Researcher: The starting design is an antibody Fv against a DUF1858 domain-containing protein from Eubacteriales.

Target: MDLQNNEITIGALISNGAAKALLKKEFPEVANPLMLQMAKKMTLASVLNLARDRYPQEKIQRVLLELQAL

Starting design: VH: QVQLVQSGAEVKKPGASVKVSCKAFGYTFLDHDIHWVRQAPGQGLEWVGWIIPRSGNTRYAQKFQGRVTMTRDTSISTAYMELSRLRSDDTAVYYCARPLSFLFIALDSWGQGTMVTVSS VL: DIQMTQSPSSVSASVGDRVTIACQASQYIDDDLNWYQQRPGKAPQLLIYAASSLYSGVPSRFSGSGSGTDFTLTINSLQPEDFATYYCQQGKGLTATFGGGTKLEIK

Computed backbone of the complex, before any changes:
Amino acid sequence: MDLQNNEITIGALISNGAAKALLKKEFPEVANPLMLQMAKKMTLASVLNLARDRYPQEKIQRVLLELQAL
Amino acid sequence: QVQLVQSGAEVKKPGASVKVSCKAFGYTFLDHDIHWVRQAPGQGLEWVGWIIPRSGNTRYAQKFQGRVTMTRDTSISTAYMELSRLRSDDTAVYYCARPLSFLFIALDSWGQGTMVTVSS
Amino acid sequence: DIQMTQSPSSVSASVGDRVTIACQASQYIDDDLNWYQQRPGKAPQLLIYAASSLYSGVPSRFSGSGSGTDFTLTINSLQPEDFATYYCQQGKGLTATFGGGTKLEIK
């Protein structure tokens, strides 16, 4: 799917059922329905900035490629 | 039930260091950051910083840069905050706390606090 | 750093009263604003997260409103256990900042 150079909102991203399922699979500790609802107006770029110190960069890059391939 | 249990009160002289512990119960320690917040007697809450238990990465409030070190031991689900070169205005209750998530910092569980007294 | 300004610093009220407490951020923080209650000698407890969301177990007489820079905590029909100190806290980005606190006292 088109991530709009990471400017896609989380709300728009998770409207894709496959994207939502991927995020729940890869980040189950933070990607639950309540947290995703609360983050829906955030951009993917903003979430990635917060995530960069918390997860391996290789995992983040792999998930971004998988999202783009949807 | 989520519980954060801190080490006991400390009395220190100026120039010393103190290390406060925070043991986590009732949740997966690696899944939540640990924040440290202090409160001087009769004063408000002051954020000190956070540690990510999974990676050990930290972020400190600018005021504490160079004096605070946060660590953890994942084998015993315990976080630590060490404050060095103590002075009298470091006298405070030090809390550890757990946020709901890293996406926004809402501290939903707090330790009981550790009184650190710095006196000559 | 984002500065948080609470007002008033103290308020006296009676059981049954309605009280409002204000919090202002120095920068736009969307709805990333939390409210805490602290009773004397106790750790703070989360009341409201994301400006208006009631945390689990918190009585419905507590409510939060606002977005951007201006936020309000409202307590309807004060109860004896509500006499405590209240803090706002911004959680936007990688850091946190607390307001100076508001002490709610029995009139």

How does it sit?

Modeller: All structures and binding effects here are computed, not measured. HC and LC mark the binder's heavy and light chains, each numbered sequentially rather than by an antibody scheme.

CDR-H3 covers a largely helical, hydrophobic patch. HC L100 and S101 rest on target M35, HC L103 on target V47, and HC F102 on target V30, L50, A51, R54 and Y55. HC F104 and LC Y49 meet target M38, and LC L94 meets target L50. In the target's loops, R54 forms a salt bridge with HC D33 and lies against HC I52, while E29 touches HC D31.

Researcher: With that as our template, is LC Y49S an upgrade?

Modeller: Yes, a predicted upgrade, so it becomes the template. The framework tyrosine lies against target M38, whereas serine only grazes target L34. LC D32 now meets target M38 and LC D30 forms a salt bridge with target K41, although HC D31 loses target E29 and HC F102 loses target V30. Removing the ring may let the light chain settle differently.

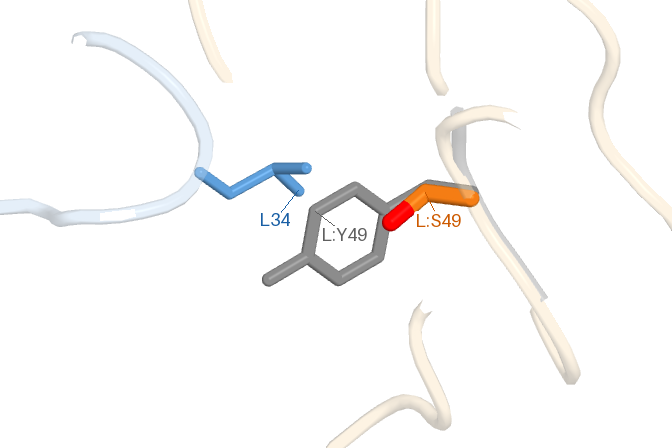
LC Y49S near target L34, with the old binder overlaid on the new pose, the old side chain gray, the new one orange and the target blue. Here and below, any dashes link polar atoms that lie close in one sampled model; the discussion ignores those that don't recur across predictions.

Researcher: How would you tag LC L94V: better, worse or tie?

Modeller: A predicted tie, so the template stays. Leucine and valine both just brush target L50 from CDR-L3, suggesting there is little to lose.

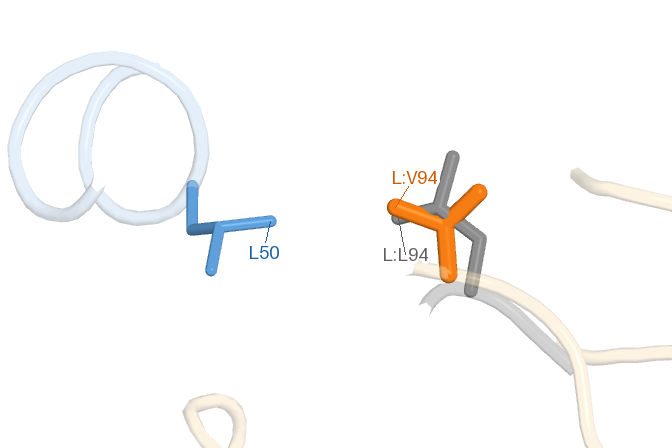
LC L94V beside target L50.

Researcher: What is the expected outcome of HC F102W?

Modeller: Probably unchanged binding, so phenylalanine stays. Tryptophan keeps the contacts with target L50, A51, R54 and Y55, adds V30 and V47, and hydrogen-bonds to Y55. Its CDR-H3 neighbours gain contacts too. Losses may offset this: the salt bridge to target K41, LC D32 against target M38, and HC R54 against target Y55.

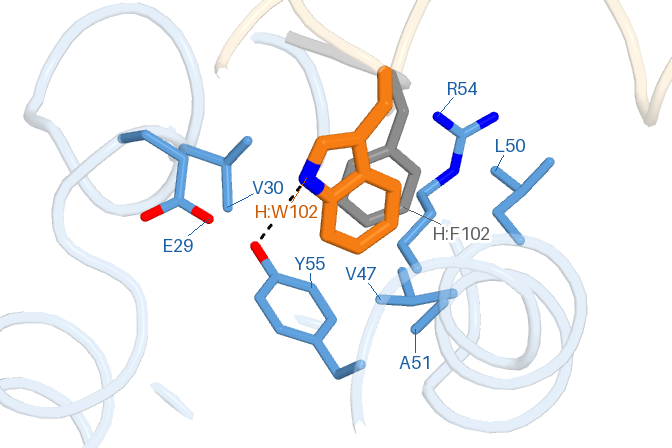
HC F102W among target V30, V47, L50, A51, R54 and Y55.

Researcher: Does the HC R54K mutant bind more tightly than the template?

Modeller: No, predicted binding is weaker. This CDR-H2 arginine lies against target R54 and Y55 and hydrogen-bonds to the backbone of target R54. Lysine keeps the charge, but cannot be placed reliably, so the structural cause is uncertain.

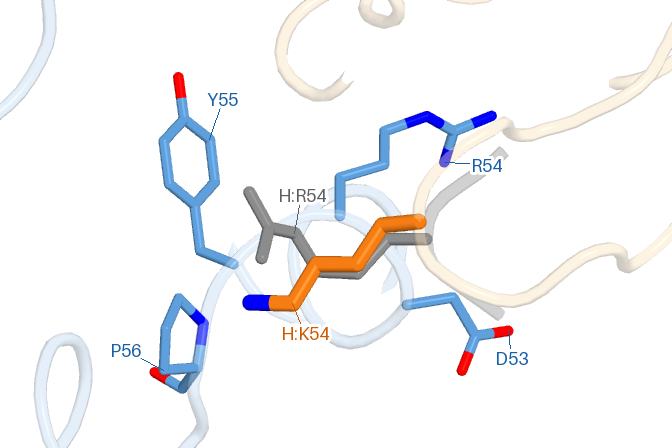
HC R54K with target D53, R54, Y55 and P56.

Researcher: Should HC D31Y be avoided?

Modeller: No, it boosts predicted binding and joins the template. The CDR-H1 aspartate has no stable contact in the preceding template, while tyrosine reaches target E29 and Y55. Replacing a negative charge near a glutamate with a broad ring plausibly helps. HC L100 also gains target M35, and HC S101 and F102 gain target V30, while LC D32 loses target M38.

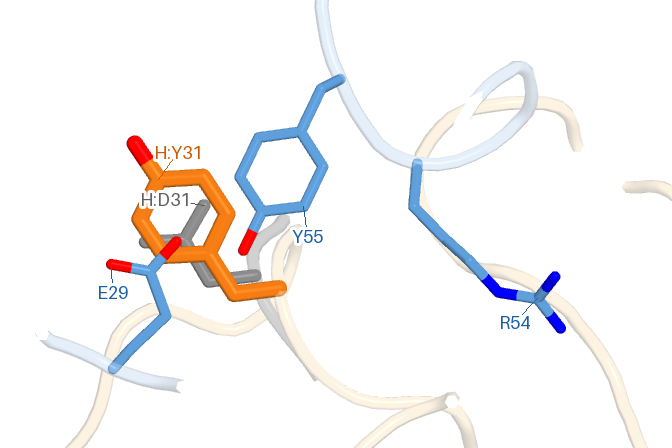
HC D31Y with target E29, R54 and Y55.

Researcher: Does HC D33Y improve or worsen binding?

Modeller: It greatly worsens predicted binding. This CDR-H1 aspartate makes the salt bridge with target R54, which neutral tyrosine cannot replace. That loss is the likely cause, though the tyrosine's placement is uncertain.

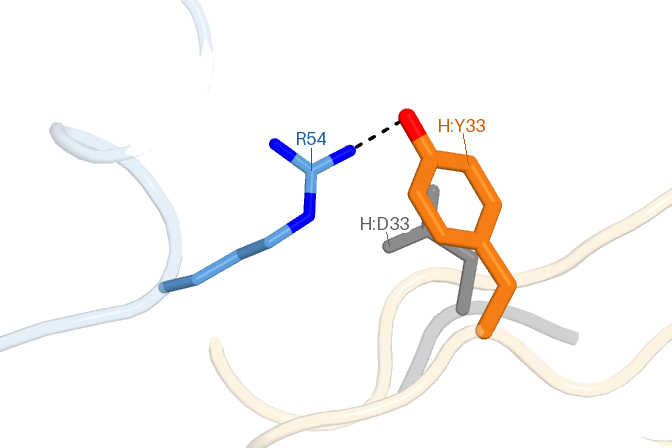
HC D33Y beside target R54.

Researcher: Is HC I52L an upgrade?

Modeller: No, a large predicted downgrade. Both isomers touch target D53 and R54, so those contacts don't explain it. Elsewhere, HC N57 loses its hydrogen bond to target D53, HC L100 loses target M35 and HC S101 loses target V30, although HC L103 gains target M42. Moving the side chain's branch point may disturb how CDR-H2 seats the binder.

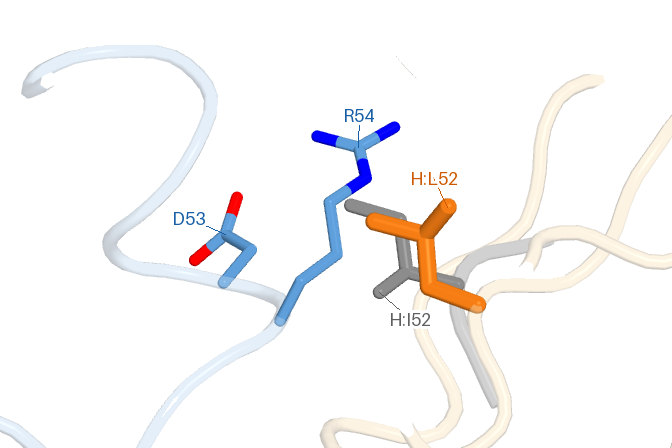
HC I52L with target D53 and R54.

Researcher: Better, worse or tie for HC R54G?

Modeller: Worse, by prediction. Arginine covers target R54, Y55 and P56 and makes its backbone hydrogen bond, while glycine holds no lasting contact. Glycine may also loosen the loop.

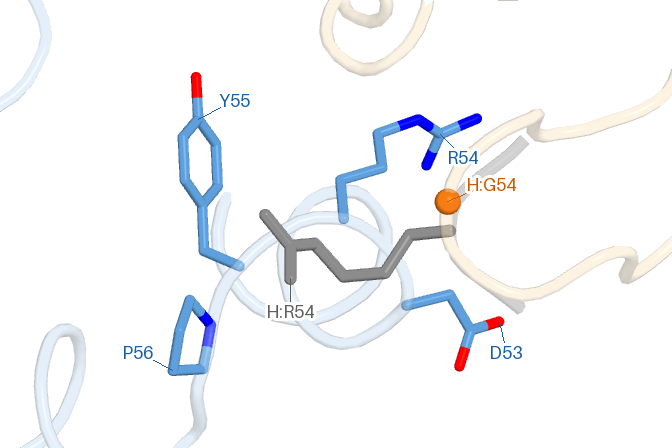
HC R54G with target D53, R54, Y55 and P56.

Researcher: What should we expect from HC A106I?

Modeller: Probably improved binding, and on that prediction the mutation enters the template. This CDR-H3 alanine has no consistent target contact, but isoleucine reaches target M38, and HC L103 gains target V30. The larger hydrophobic side chain seems to fill space beside the flexible, nonpolar methionine.

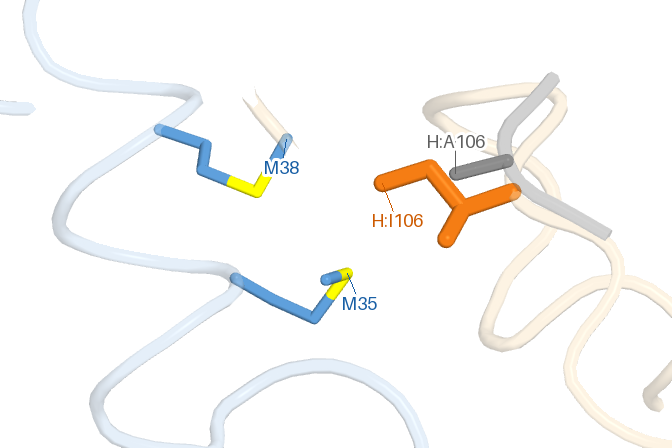
HC A106I with target M35 and M38.

Researcher: On this template, does HC R54K bind more tightly?

Modeller: No, modelled binding is again weaker. Lysine touches target D53, R54 and Y55, as arginine does, but loses target P56 and the backbone hydrogen bond. Positive charge alone apparently cannot stand in for arginine's flat guanidinium group.

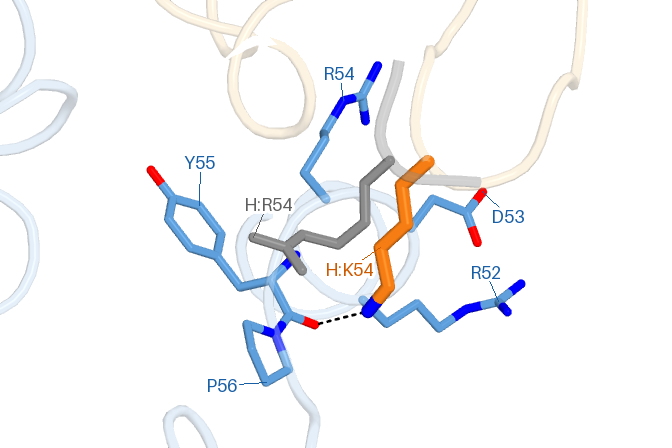
HC R54K with target R52, D53, R54, Y55 and P56.

Researcher: Should HC N57K be avoided?

Modeller: Not necessarily; it is predicted to be neutral, and asparagine stays. A hydrogen bond from CDR-H2 to target D53 becomes a salt bridge. The cost of desolvating and ordering lysine may cancel the added attraction.

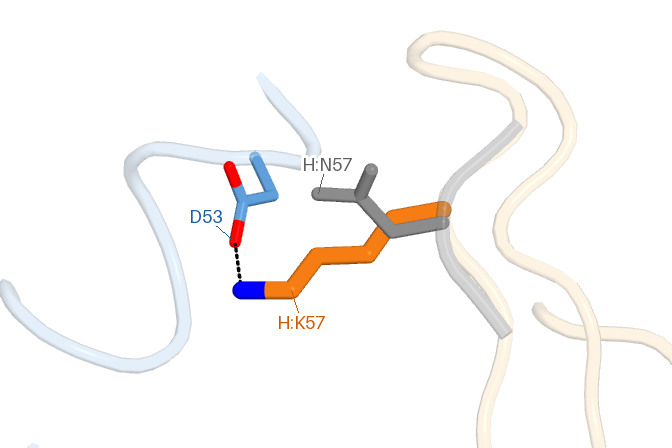
HC N57K beside target D53.

Researcher: Does LC L94W improve or worsen binding?

Modeller: Neither; it looks neutral in the predictions. Tryptophan rests against target L50, which leucine only skims, but the fuller contact brings no evident benefit. Leucine stays.

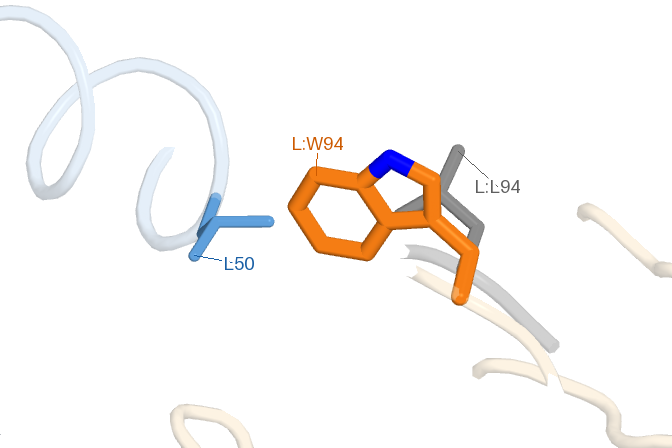
LC L94W beside target L50.

Researcher: Is HC R54Q an upgrade?

Modeller: No, more of a predicted sidegrade, leaving the template as it is. Glutamine still touches target R54 but gives up the backbone hydrogen bond and target D53, Y55 and P56. It fares better than lysine with less contact, so lost contacts alone cannot explain this position.

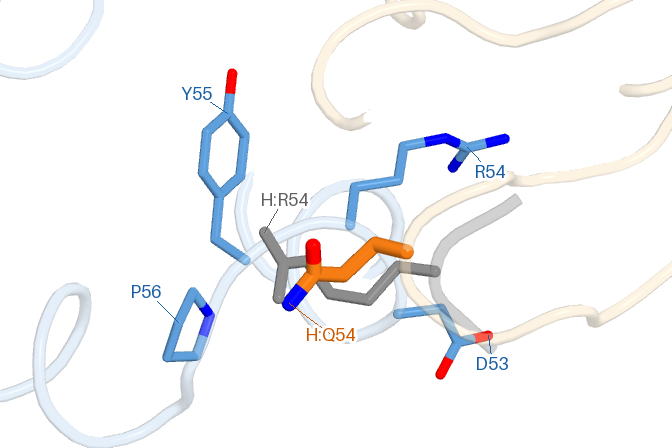
HC R54Q with target D53, R54, Y55 and P56.

Researcher: How would you tag HC L100V?

Modeller: A computed tie. Valine meets target M35 from CDR-H3 as leucine does, so a shorter aliphatic side chain appears sufficient.

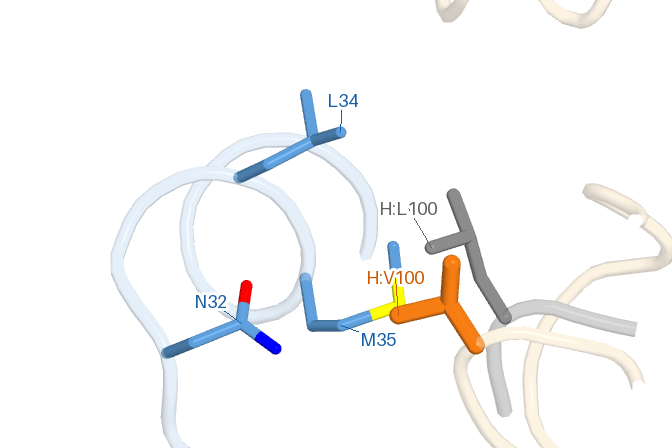
HC L100V with target N32, L34 and M35.

Researcher: What is the expected outcome of HC L100I?

Modeller: Probably unchanged binding. Isoleucine also keeps the contact with target M35, suggesting that branching matters little here. The template retains leucine.

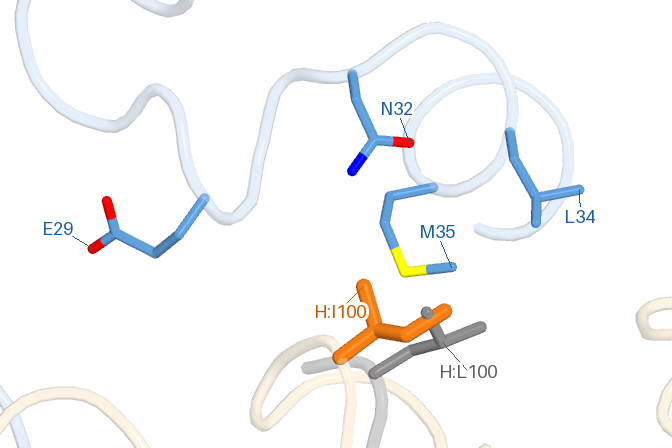
HC L100I with target E29, N32, L34 and M35.

Researcher: Does the HC R54P mutant bind more tightly?

Modeller: No, predicted binding is essentially unchanged, so arginine stays. Of arginine's contacts, proline keeps only the packing against target R54, but HC S55 gains a hydrogen bond to the backbone of target D53. That bond, or a stiffer loop, may compensate.

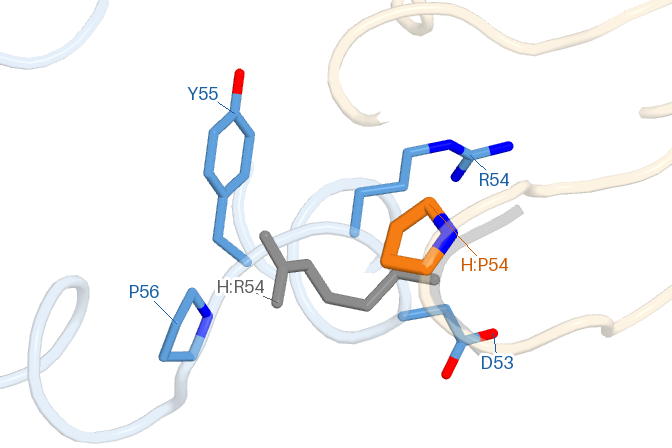
HC R54P with target D53, R54, Y55 and P56.

Researcher: Which design ranks best overall?

Modeller: LC Y49S + HC D31Y + HC A106I. It is predicted to bind far better than the start, with moderate confidence in its modelled interface.

Its sequence: VH: QVQLVQSGAEVKKPGASVKVSCKAFGYTFLYHDIHWVRQAPGQGLEWVGWIIPRSGNTRYAQKFQGRVTMTRDTSISTAYMELSRLRSDDTAVYYCARPLSFLFIILDSWGQGTMVTVSS VL: DIQMTQSPSSVSASVGDRVTIACQASQYIDDDLNWYQQRPGKAPQLLISAASSLYSGVPSRFSGSGSGTDFTLTINSLQPEDFATYYCQQGKGLTATFGGGTKLEIK

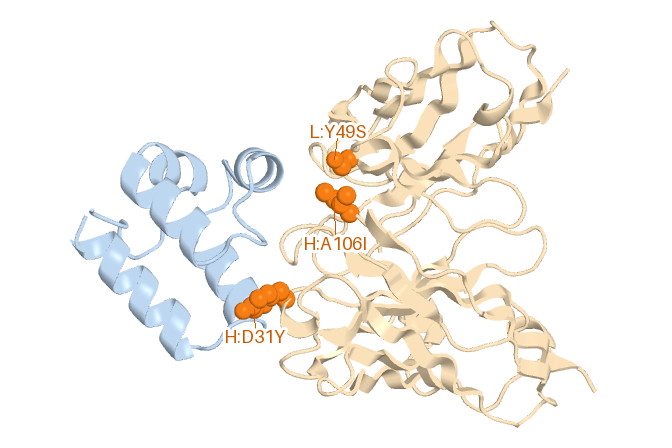
The whole complex, with the target pale blue, the binder pale orange, and LC Y49S + HC D31Y + HC A106I as orange spheres.

Researcher: What does this target want from a binder?

Modeller: The predictions favor a hydrophobic CDR-H3: an aliphatic residue at HC 100 against target M35, an aromatic at HC 102 beside target L50 and Y55, HC L103 against target V30 and V47, and HC F104 and I106 against target M38. At the target's loops, they favor tyrosine at HC 31 against target E29 and Y55, aspartate at HC 33 for target R54, isoleucine at HC 52, and a polar partner for target D53 at HC 57. At LC 49, small serine is preferred to tyrosine.

They argue most strongly against HC D33Y and HC I52L, and also against lysine or glycine at HC 54, where arginine, glutamine and proline fare alike. Enlarging HC 102 or LC 94 to tryptophan adds local contact without improving predicted binding.